Biochemist: The target is an ester cyclase from Halobacteria: MAQATSDIEQCVKEWIDIWNNGAYERLPDVLDESATVYDPGAPGGVLEGRDEFEVHLQELRTGFPDFTIEIGEMLSEDGVVMTEWTATATHDGQFNDIPATNRKIELQGMSKTVVRDGQIVEDQVCHDFYAFLEQLGLTDE

The starting design is a 65-residue minibinder: HKYTFKDLEKKAIRLLIEKAKRAKEAHEKDPSLPFFAIARGFGGVPYESDPERVDEVIKELKKLL

This is the structural model for those sequences.
Amino acid sequence: MAQATSDIEQCVKEWIDIWNNGAYERLPDVLDESATVYDPGAPGGVLEGRDEFEVHLQELRTGFPDFTIEIGEMLSEDGVVMTEWTATATHDGQFNDIPATNRKIELQGMSKTVVRDGQIVEDQVCHDFYAFLEQLGLTDE
Amino acid sequence: HKYTFKDLEKKAIRLLIEKAKRAKEAHEKDPSLPFFAIARGFGGVPYESDPERVDEVIKELKKLL
Repeated sequence: MAQATSDIEQCVKEWIDIWNNGAYERLPDVLDESATVYDPGAPGGVLEGRDEFEVHLQELRTGFPDFTIEIGEMLSEDGVVMTEWTATATHDGQFNDIPATNRKIELQGMSKTVVRDGQIVEDQVCHDFYAFLEQLGLTDE
Repeated sequence: HKYTFKDLEKKAIRLLIEKAKRAKEAHEKDPSLPFFAIARGFGGVPYESDPERVDEVIKELKKLL
């Protein structure tokens, strides 16, 4: 039981490390081929499958080459990992249709990650996307 | 630990509610801003990308608190 809990938290730590390093070749180790990733920063808010996620991560790291997730609290129960995190980045490239603003972001968020058979089958990224837009200077507010 | 698993789960639900409210308000003020989906995963609350249905989703999320 303690071993199984440690294994699923380690899976999510590897997942976050892939985000931080753009380590696309490691995705099959942690992400199910048909996994669903809900991410407010993705076009349409959802990515269906490993290939869609890889494209999204490539775009993210093009726009924000120094994108880094720092883990705060991480706790797991019954195959679910809850992660509190802070993301920092500098908008130094094209991201979707948004040319580089050279502004820095710092976002705090939460993720709910479902792990089955050693792989992520669902990840829900929870952050305030409009705070992200505000920090980039893209809102009237 | 500062939190339990349930504490983190509820924190995430409150964050989803707060961002849903902000999304709706921002979209009403400027419909050209990209609307982002309300992420789900807590007790089967539906994924929603329709600004007109955001209040229904907020109601469902509050039931999980």

How does it sit?

Structural biologist: Its first helix lies across the target's strands, with binder Phe5, Leu8, Ala12 and Leu15 over a greasy patch around target Leu75, Met82 and Met110. Farther along, the helix reaches target Asp128 and Tyr130, while a binder loop adds Phe36, Phe42 and Tyr47. All the structures and binding effects we discuss are computed, not measured.

Biochemist: Each step alters the binder, starting from the best design so far. What about methionine in place of Lys6 and alanine in place of Glu9?

Structural biologist: In the helix, Lys6 makes no lasting contact, and Glu9 grazes target Met82 and Lys112. Predicted affinity is lower. Ala9 no longer reaches Lys112 and binder Phe42 leaves Met82, though neither substitution is isolated.

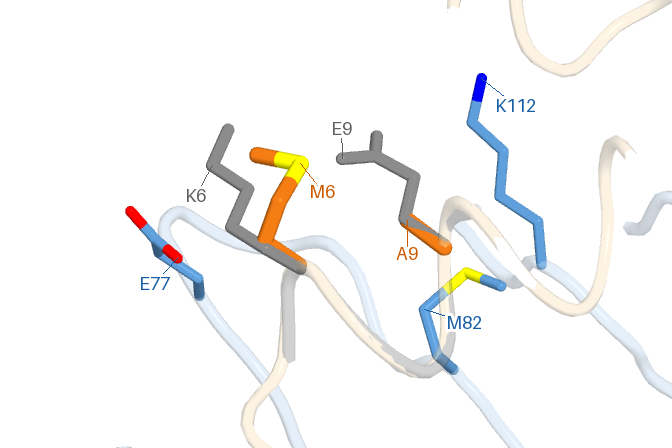
Alanine in place of Glu9 and methionine in place of Lys6 near target Glu77, Met82 and Lys112, with old side chains gray, new ones orange and target residues blue. Here and below, any dashes link polar atoms that lie close in one sampled model; only those that persist from model to model count as bonds in the text.

Biochemist: Methionine in place of Thr4, lysine in place of Phe5 and valine in place of Tyr47?

Structural biologist: Thr4 brushes target Leu75; Phe5 covers Leu75, Ser76, Glu77, Val80 and Met82; Tyr47 meets target Tyr38 and Gly45. The variant scores far below the start and has no reliable placement. A charge on Phe5's largely greasy site is one plausible cause.

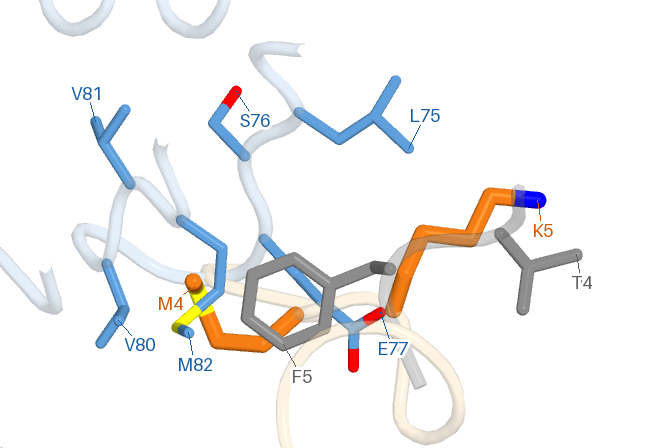
Lysine in place of Phe5 and methionine in place of Thr4, overlaid on the earlier pose near target Leu75, Val80 and Met82.

Biochemist: Asparagine in place of Phe5, with valine in place of Leu16?

Structural biologist: Phe5 fills that same site, and Leu16 touches target Cys126. This is expected to be a weaker binder. Its position is uncertain, but both substitutions remove hydrophobic surface.

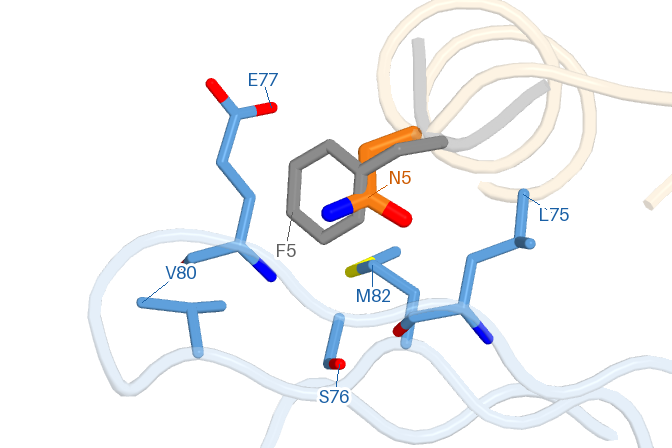
Asparagine in place of Phe5 near target Leu75, Val80 and Met82.

Biochemist: Alanine in place of Glu9, with valine in place of Phe42?

Structural biologist: Glu9 sits at the margin, while Phe42 spans target Met82, Lys112, Gln124 and Cys126. The pair is predicted to be harmful. Valine keeps only Gln124 and Cys126, probably for lack of reach.

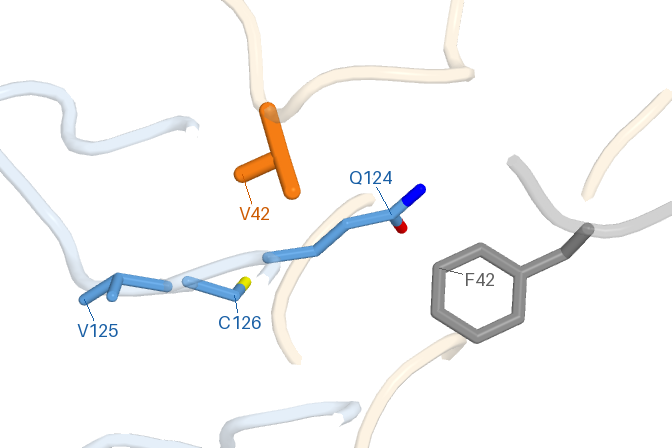
Valine in place of Phe42 near target Gln124 and Cys126, with the old binder overlaid on the new pose.

Biochemist: Threonine in place of Phe5 and leucine in place of Tyr47?

Structural biologist: These rings rest around target Val80 and Tyr38, respectively. Predicted affinity falls. Thr5 hydrogen-bonds to target Glu77 but loses Val80, and Leu47 only skims target Gly44. One new bond apparently cannot replace two rings.

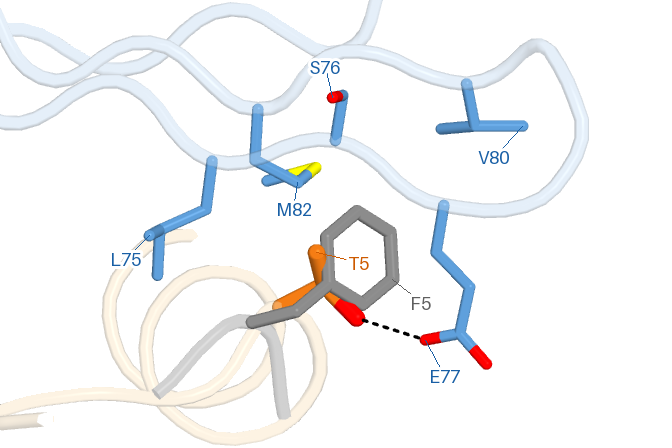
Threonine in place of Phe5 near target Leu75, Glu77 and Val80.

Biochemist: Histidine in place of Arg22 and arginine in place of Ala26?

Structural biologist: In the helix, Arg22 forms salt bridges with target Asp128 and Glu134, and Ala26 touches target Tyr130. The variant scores above the start and becomes the best design so far. His22 hydrogen-bonds to Asp128 and leans on Tyr130, as does Arg26. Better coverage of that ring may outweigh the lost bridges.

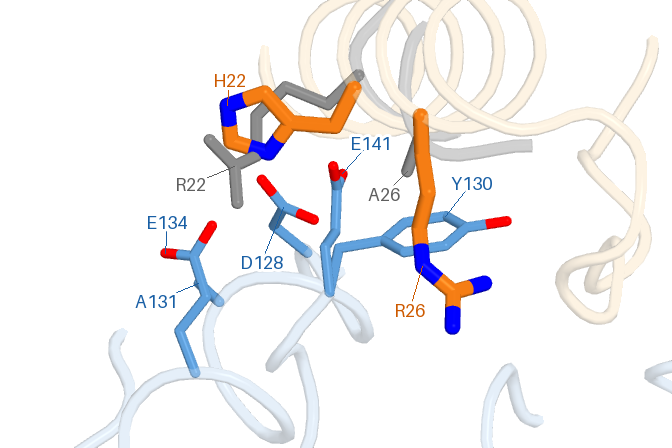
Histidine in place of Arg22 and arginine in place of Ala26 near target Asp128, Tyr130 and Glu134.

Biochemist: Serine in place of Thr4, tyrosine in place of Phe5 and aspartate in place of Glu18?

Structural biologist: Thr4 and Phe5 share target Leu75, and Glu18 grazes target Asp128. Predicted affinity is much lower. Tyr5 loses Leu75, and binder His22 and Ala23 slip off target Tyr130. The hydroxyl may fit poorly, though the other substitutions could contribute.

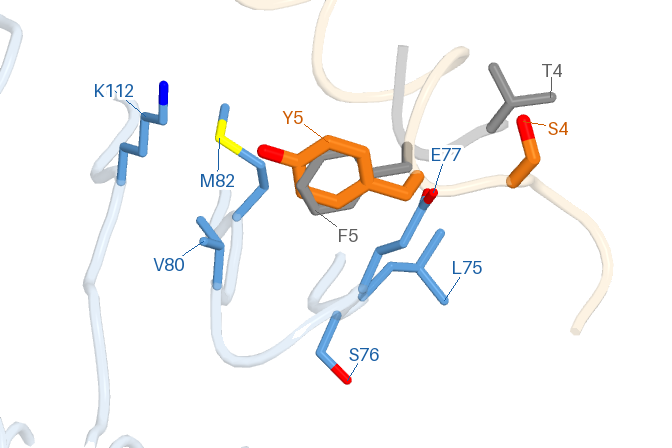
Tyrosine in place of Phe5 and serine in place of Thr4 near target Leu75, Val80 and Met82.

Biochemist: Arginine in place of Lys11 and valine in place of Phe36?

Structural biologist: Lys11 pairs with target Glu84 and lies against Met110; Phe36 nestles among target Phe129, Tyr130 and Leu133. A weaker binder is expected. Arg11 keeps the salt bridge but loses Met110, while Val36 loses Leu133 and a backbone hydrogen bond to Tyr130. Both probably fit less snugly.

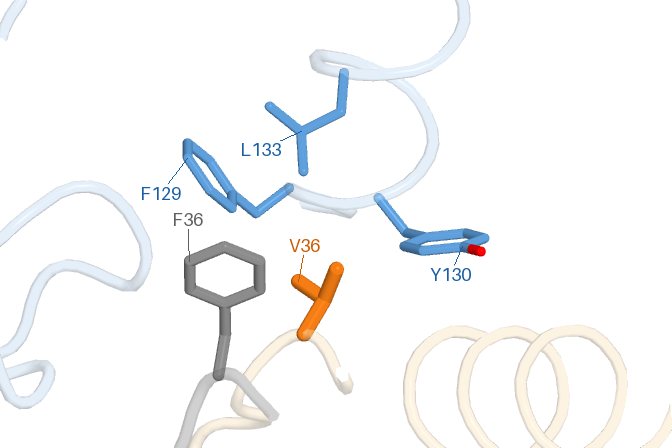
Valine in place of Phe36 near target Phe129, Tyr130 and Leu133.

Biochemist: Asparagine in place of Leu8, aspartate in place of Glu9 and alanine in place of Phe35?

Structural biologist: Leu8 contacts target Glu73, Leu75, Met82 and Met110; Glu9 touches Met82; Phe35 brushes target Tyr130. The set is predicted to be very harmful, with no dependable pose. A polar amide on Leu8's greasy site is a likely contributor.

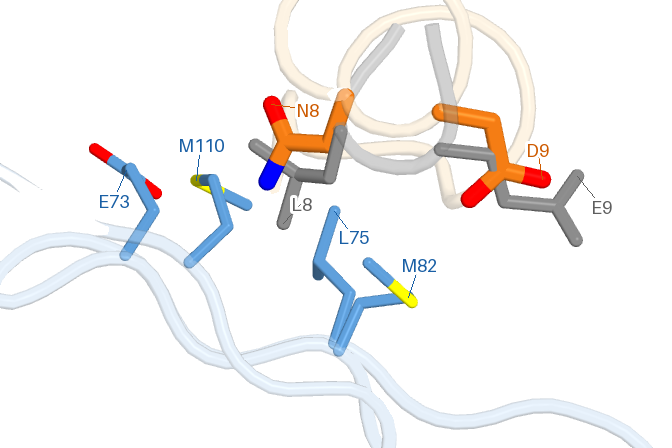
Asparagine in place of Leu8 and aspartate in place of Glu9, overlaid on the earlier pose near target Leu75, Met82 and Met110.

Biochemist: Alanine in place of Glu9, with lysine in place of Ala12?

Structural biologist: Glu9 and Ala12 face target Met82 and Met110, respectively. This scores far below the best design so far and cannot be placed with confidence. Lys12 might bury a charge among methionines, close to target Lys112.

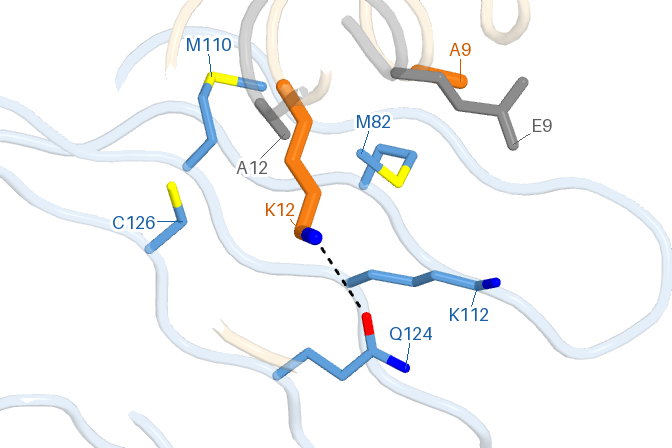
Lysine in place of Ala12 and alanine in place of Glu9 near target Met82, Met110 and Lys112.

Biochemist: Glutamine in place of Glu9, glycine in place of Ala23 and valine in place of Arg26?

Structural biologist: Glu9 touches target Met82, and the other two touch target Tyr130. The set is predicted to be harmless, but with no real gain it is not kept. Gln9 and Val26 preserve those contacts, suggesting neither charge is essential here.

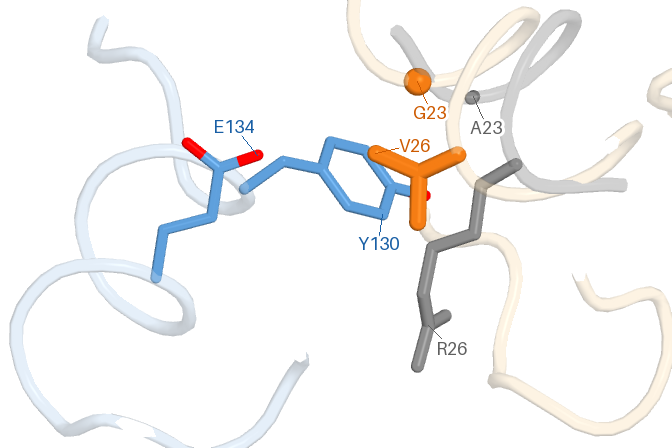
Valine in place of Arg26 and glycine in place of Ala23 near target Tyr130 and Glu134.

Biochemist: Arginine in place of Tyr3, methionine in place of Ala12 and tyrosine in place of Lys19?

Structural biologist: Tyr3 meets target Glu73, Ala12 meets Met110, and Lys19 meets Asp128 and Tyr130. Predicted affinity is higher, so all three carry forward. Arg3 bridges to target Glu73 and Glu84. Met12 reaches target Met82, Met110, Ser111, Lys112, Gln124 and Cys126, apparently filling space alanine leaves empty. Tyr19 lies along target Cys126, His127 and Asp128. Any of them could be responsible.

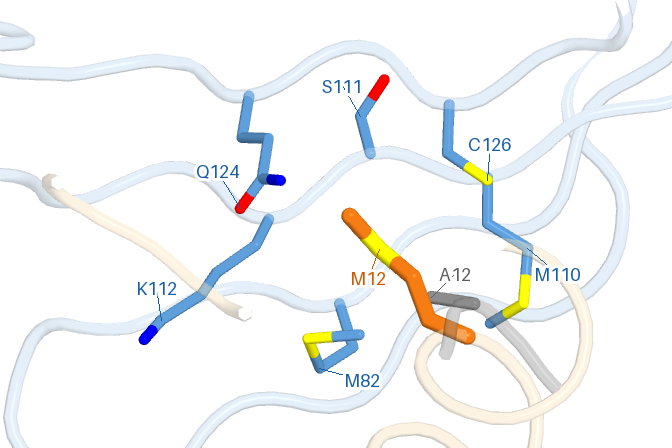
Methionine in place of Ala12 near target Met82, Met110, Lys112 and Cys126.

Biochemist: Phenylalanine in place of Met12 and asparagine in place of Tyr19?

Structural biologist: Met12 fills that hollow, and Tyr19 covers target Cys126 through Asp128. The variant is expected to be a weaker binder. Phe12 keeps the same neighbors, whereas Asn19 trades its packing for a hydrogen bond to target His127's backbone. That trade, or phenylalanine's rigidity, may be the cost.

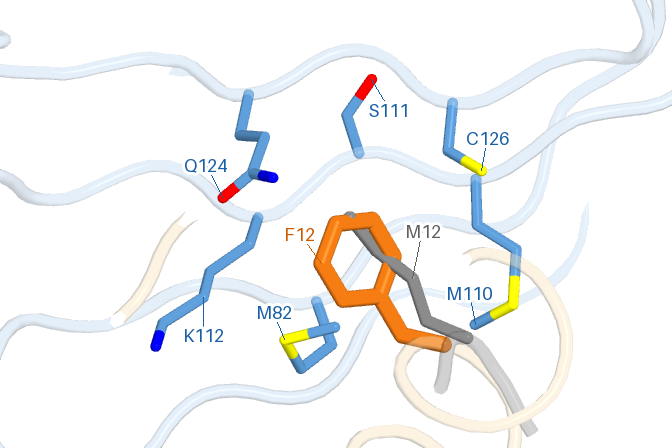
Phenylalanine in place of Met12 near target Met82, Met110 and Cys126.

Biochemist: Isoleucine in place of Leu8 and glutamate in place of Tyr19?

Structural biologist: Leu8 now touches target Leu75, Met82, Glu84 and Met110, and Tyr19 adjoins target Asp128. Predicted affinity is far lower. Ile8 retains its partners, but Glu19 brings negative charge beside Asp128, making repulsion the likelier explanation.

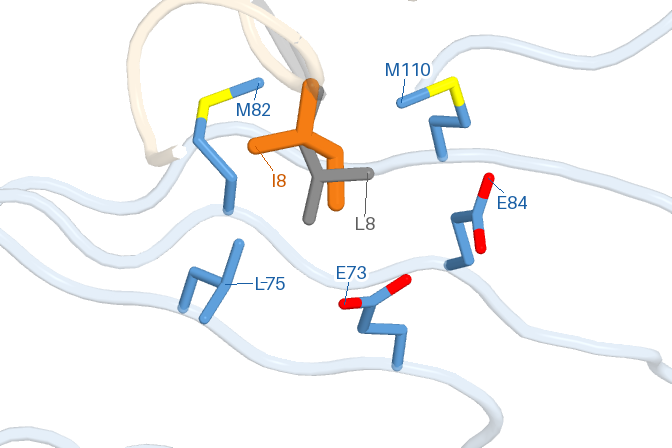
Isoleucine in place of Leu8 near target Leu75, Met82 and Met110.

Biochemist: Lysine in place of Tyr19 and valine in place of Gly44?

Structural biologist: Tyr19 lies beside target Asp128, and the binder's Gly44 makes a backbone hydrogen bond to target Glu122. The pair scores level with the best design so far, which stands. Val44 loses that bond, but Lys19 forms a salt bridge with Asp128, perhaps compensating.

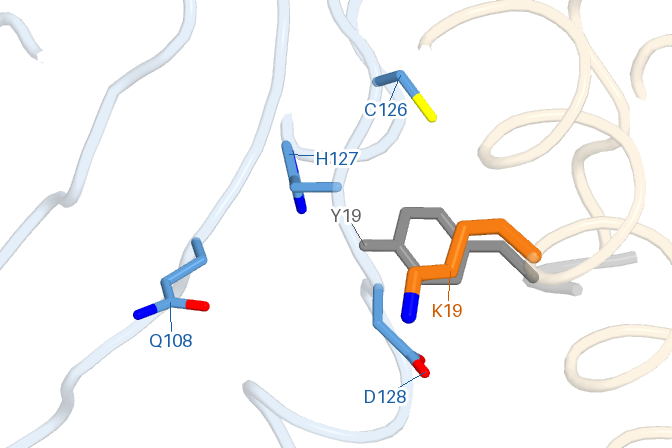
Lysine in place of Tyr19 near target Cys126, His127 and Asp128.

Biochemist: Asparagine in place of Asp30 and glycine in place of Val45?

Structural biologist: Both are in loops; Asp30 has no regular partner, and Val45 skims target Tyr38. Together they are predicted to be helpful, and both are kept. Binder Gly45 and Gly44 gain backbone hydrogen bonds to target Tyr38 and Gln124, respectively, while Asn30 brushes target Thr139 and Glu141. Loop flexibility and less negative charge may both help.

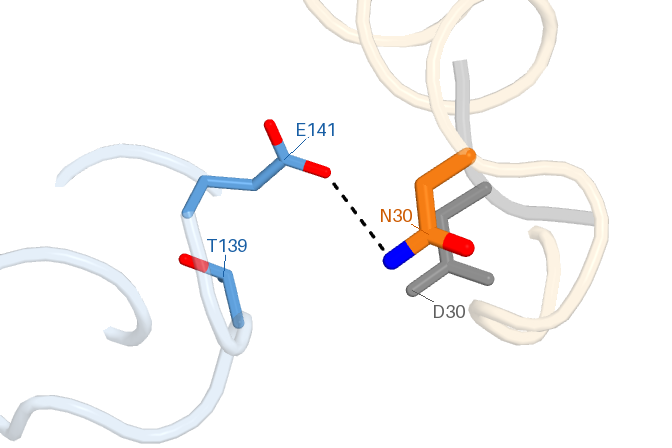
Asparagine in place of Asp30 near target Thr139 and Glu141.

Biochemist: Isoleucine in place of Glu9 and phenylalanine in place of Tyr19?

Structural biologist: Glu9 rests on target Met82, and Tyr19 on target Cys126 through Asp128. The variant scores below the best design so far. Its contacts are unchanged and offer no explanation.

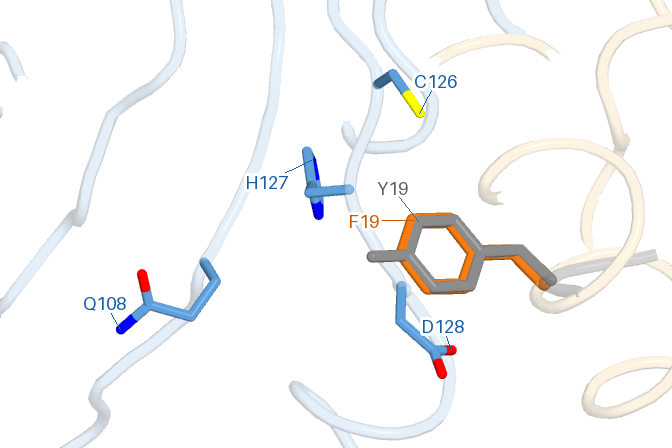
Phenylalanine in place of Tyr19 near target Cys126, His127 and Asp128.

Biochemist: Methionine in place of Thr4 and methionine in place of Gly44?

Structural biologist: Thr4 grazes target Leu75, and binder Gly44 bonds to target Gln124. A much weaker binder is expected. Met44 loses that bond, and binder Arg3 loses its salt bridges. The loop may shift, although valine at 44 is tolerated in the earlier pairing, so the cause is uncertain.

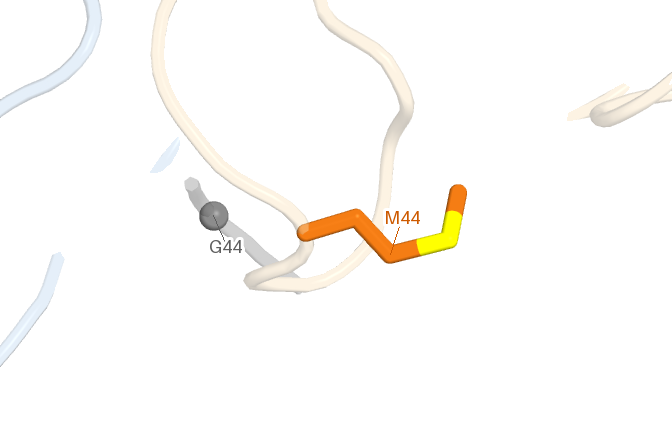
Methionine in place of Gly44, with the old binder overlaid on the new pose and no target residue near enough to draw.

Biochemist: Isoleucine in place of Leu33, lysine in place of Arg40 and aspartate in place of Phe42?

Structural biologist: Leu33 touches target Tyr130 and Thr139, Arg40 has no lasting contact, and Phe42 meets target Met82 and Lys112. Predicted affinity drops. Ile33 keeps its partners, but Asp42 disengages, and binder Gly41 and Gly45 lose their backbone bonds. Phe42 probably steadies the loop.

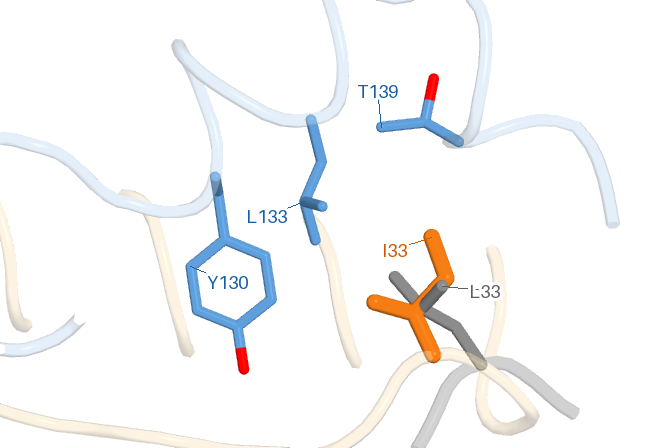
Isoleucine in place of Leu33 near target Tyr130, Leu133 and Thr139.

Biochemist: Which design is best overall?

Structural biologist: The one carrying Arg3, Met12, Tyr19, His22, Arg26, Asn30 and Gly45. It scores far above the start, with a confidently predicted interface: HKRTFKDLEKKMIRLLIEYAKHAKERHEKNPSLPFFAIARGFGGGPYESDPERVDEVIKELKKLL

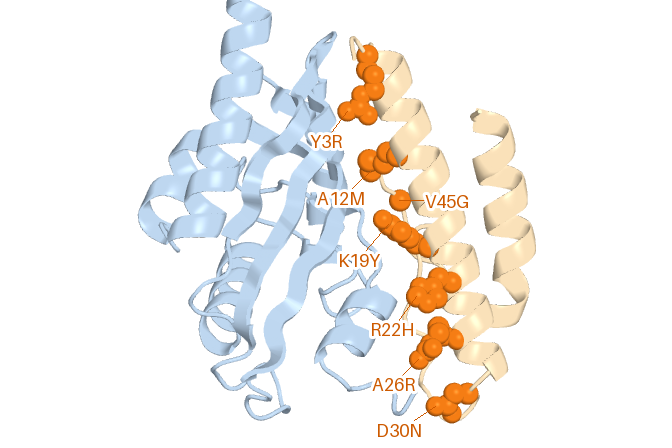
The final complex, with the target pale blue, the binder pale orange and side chains that differ from the start as orange spheres.

Biochemist: What does this target want from a binder?

Structural biologist: With the caveat that the substitutions come in groups, the predictions favor hydrophobic side chains over the target's strands: binder Phe5, Leu8, Met12 and Phe42 around target Met82, and Phe36 beside target Tyr130. The target's acidic residues suit positive or hydrogen-bonding partners: binder Arg3 and Lys11 near Glu84, tyrosine or lysine at 19 and His22 near Asp128, and Arg26 near Glu134. The binder's glycine-rich loop supplies backbone bonds to target Gln124 and Tyr38.

The predictions argue against polar or charged residues at binder positions 5, 8, 12 and 42, smaller replacements for the rings at 36, 42 and 47, and negative charge beside target Asp128.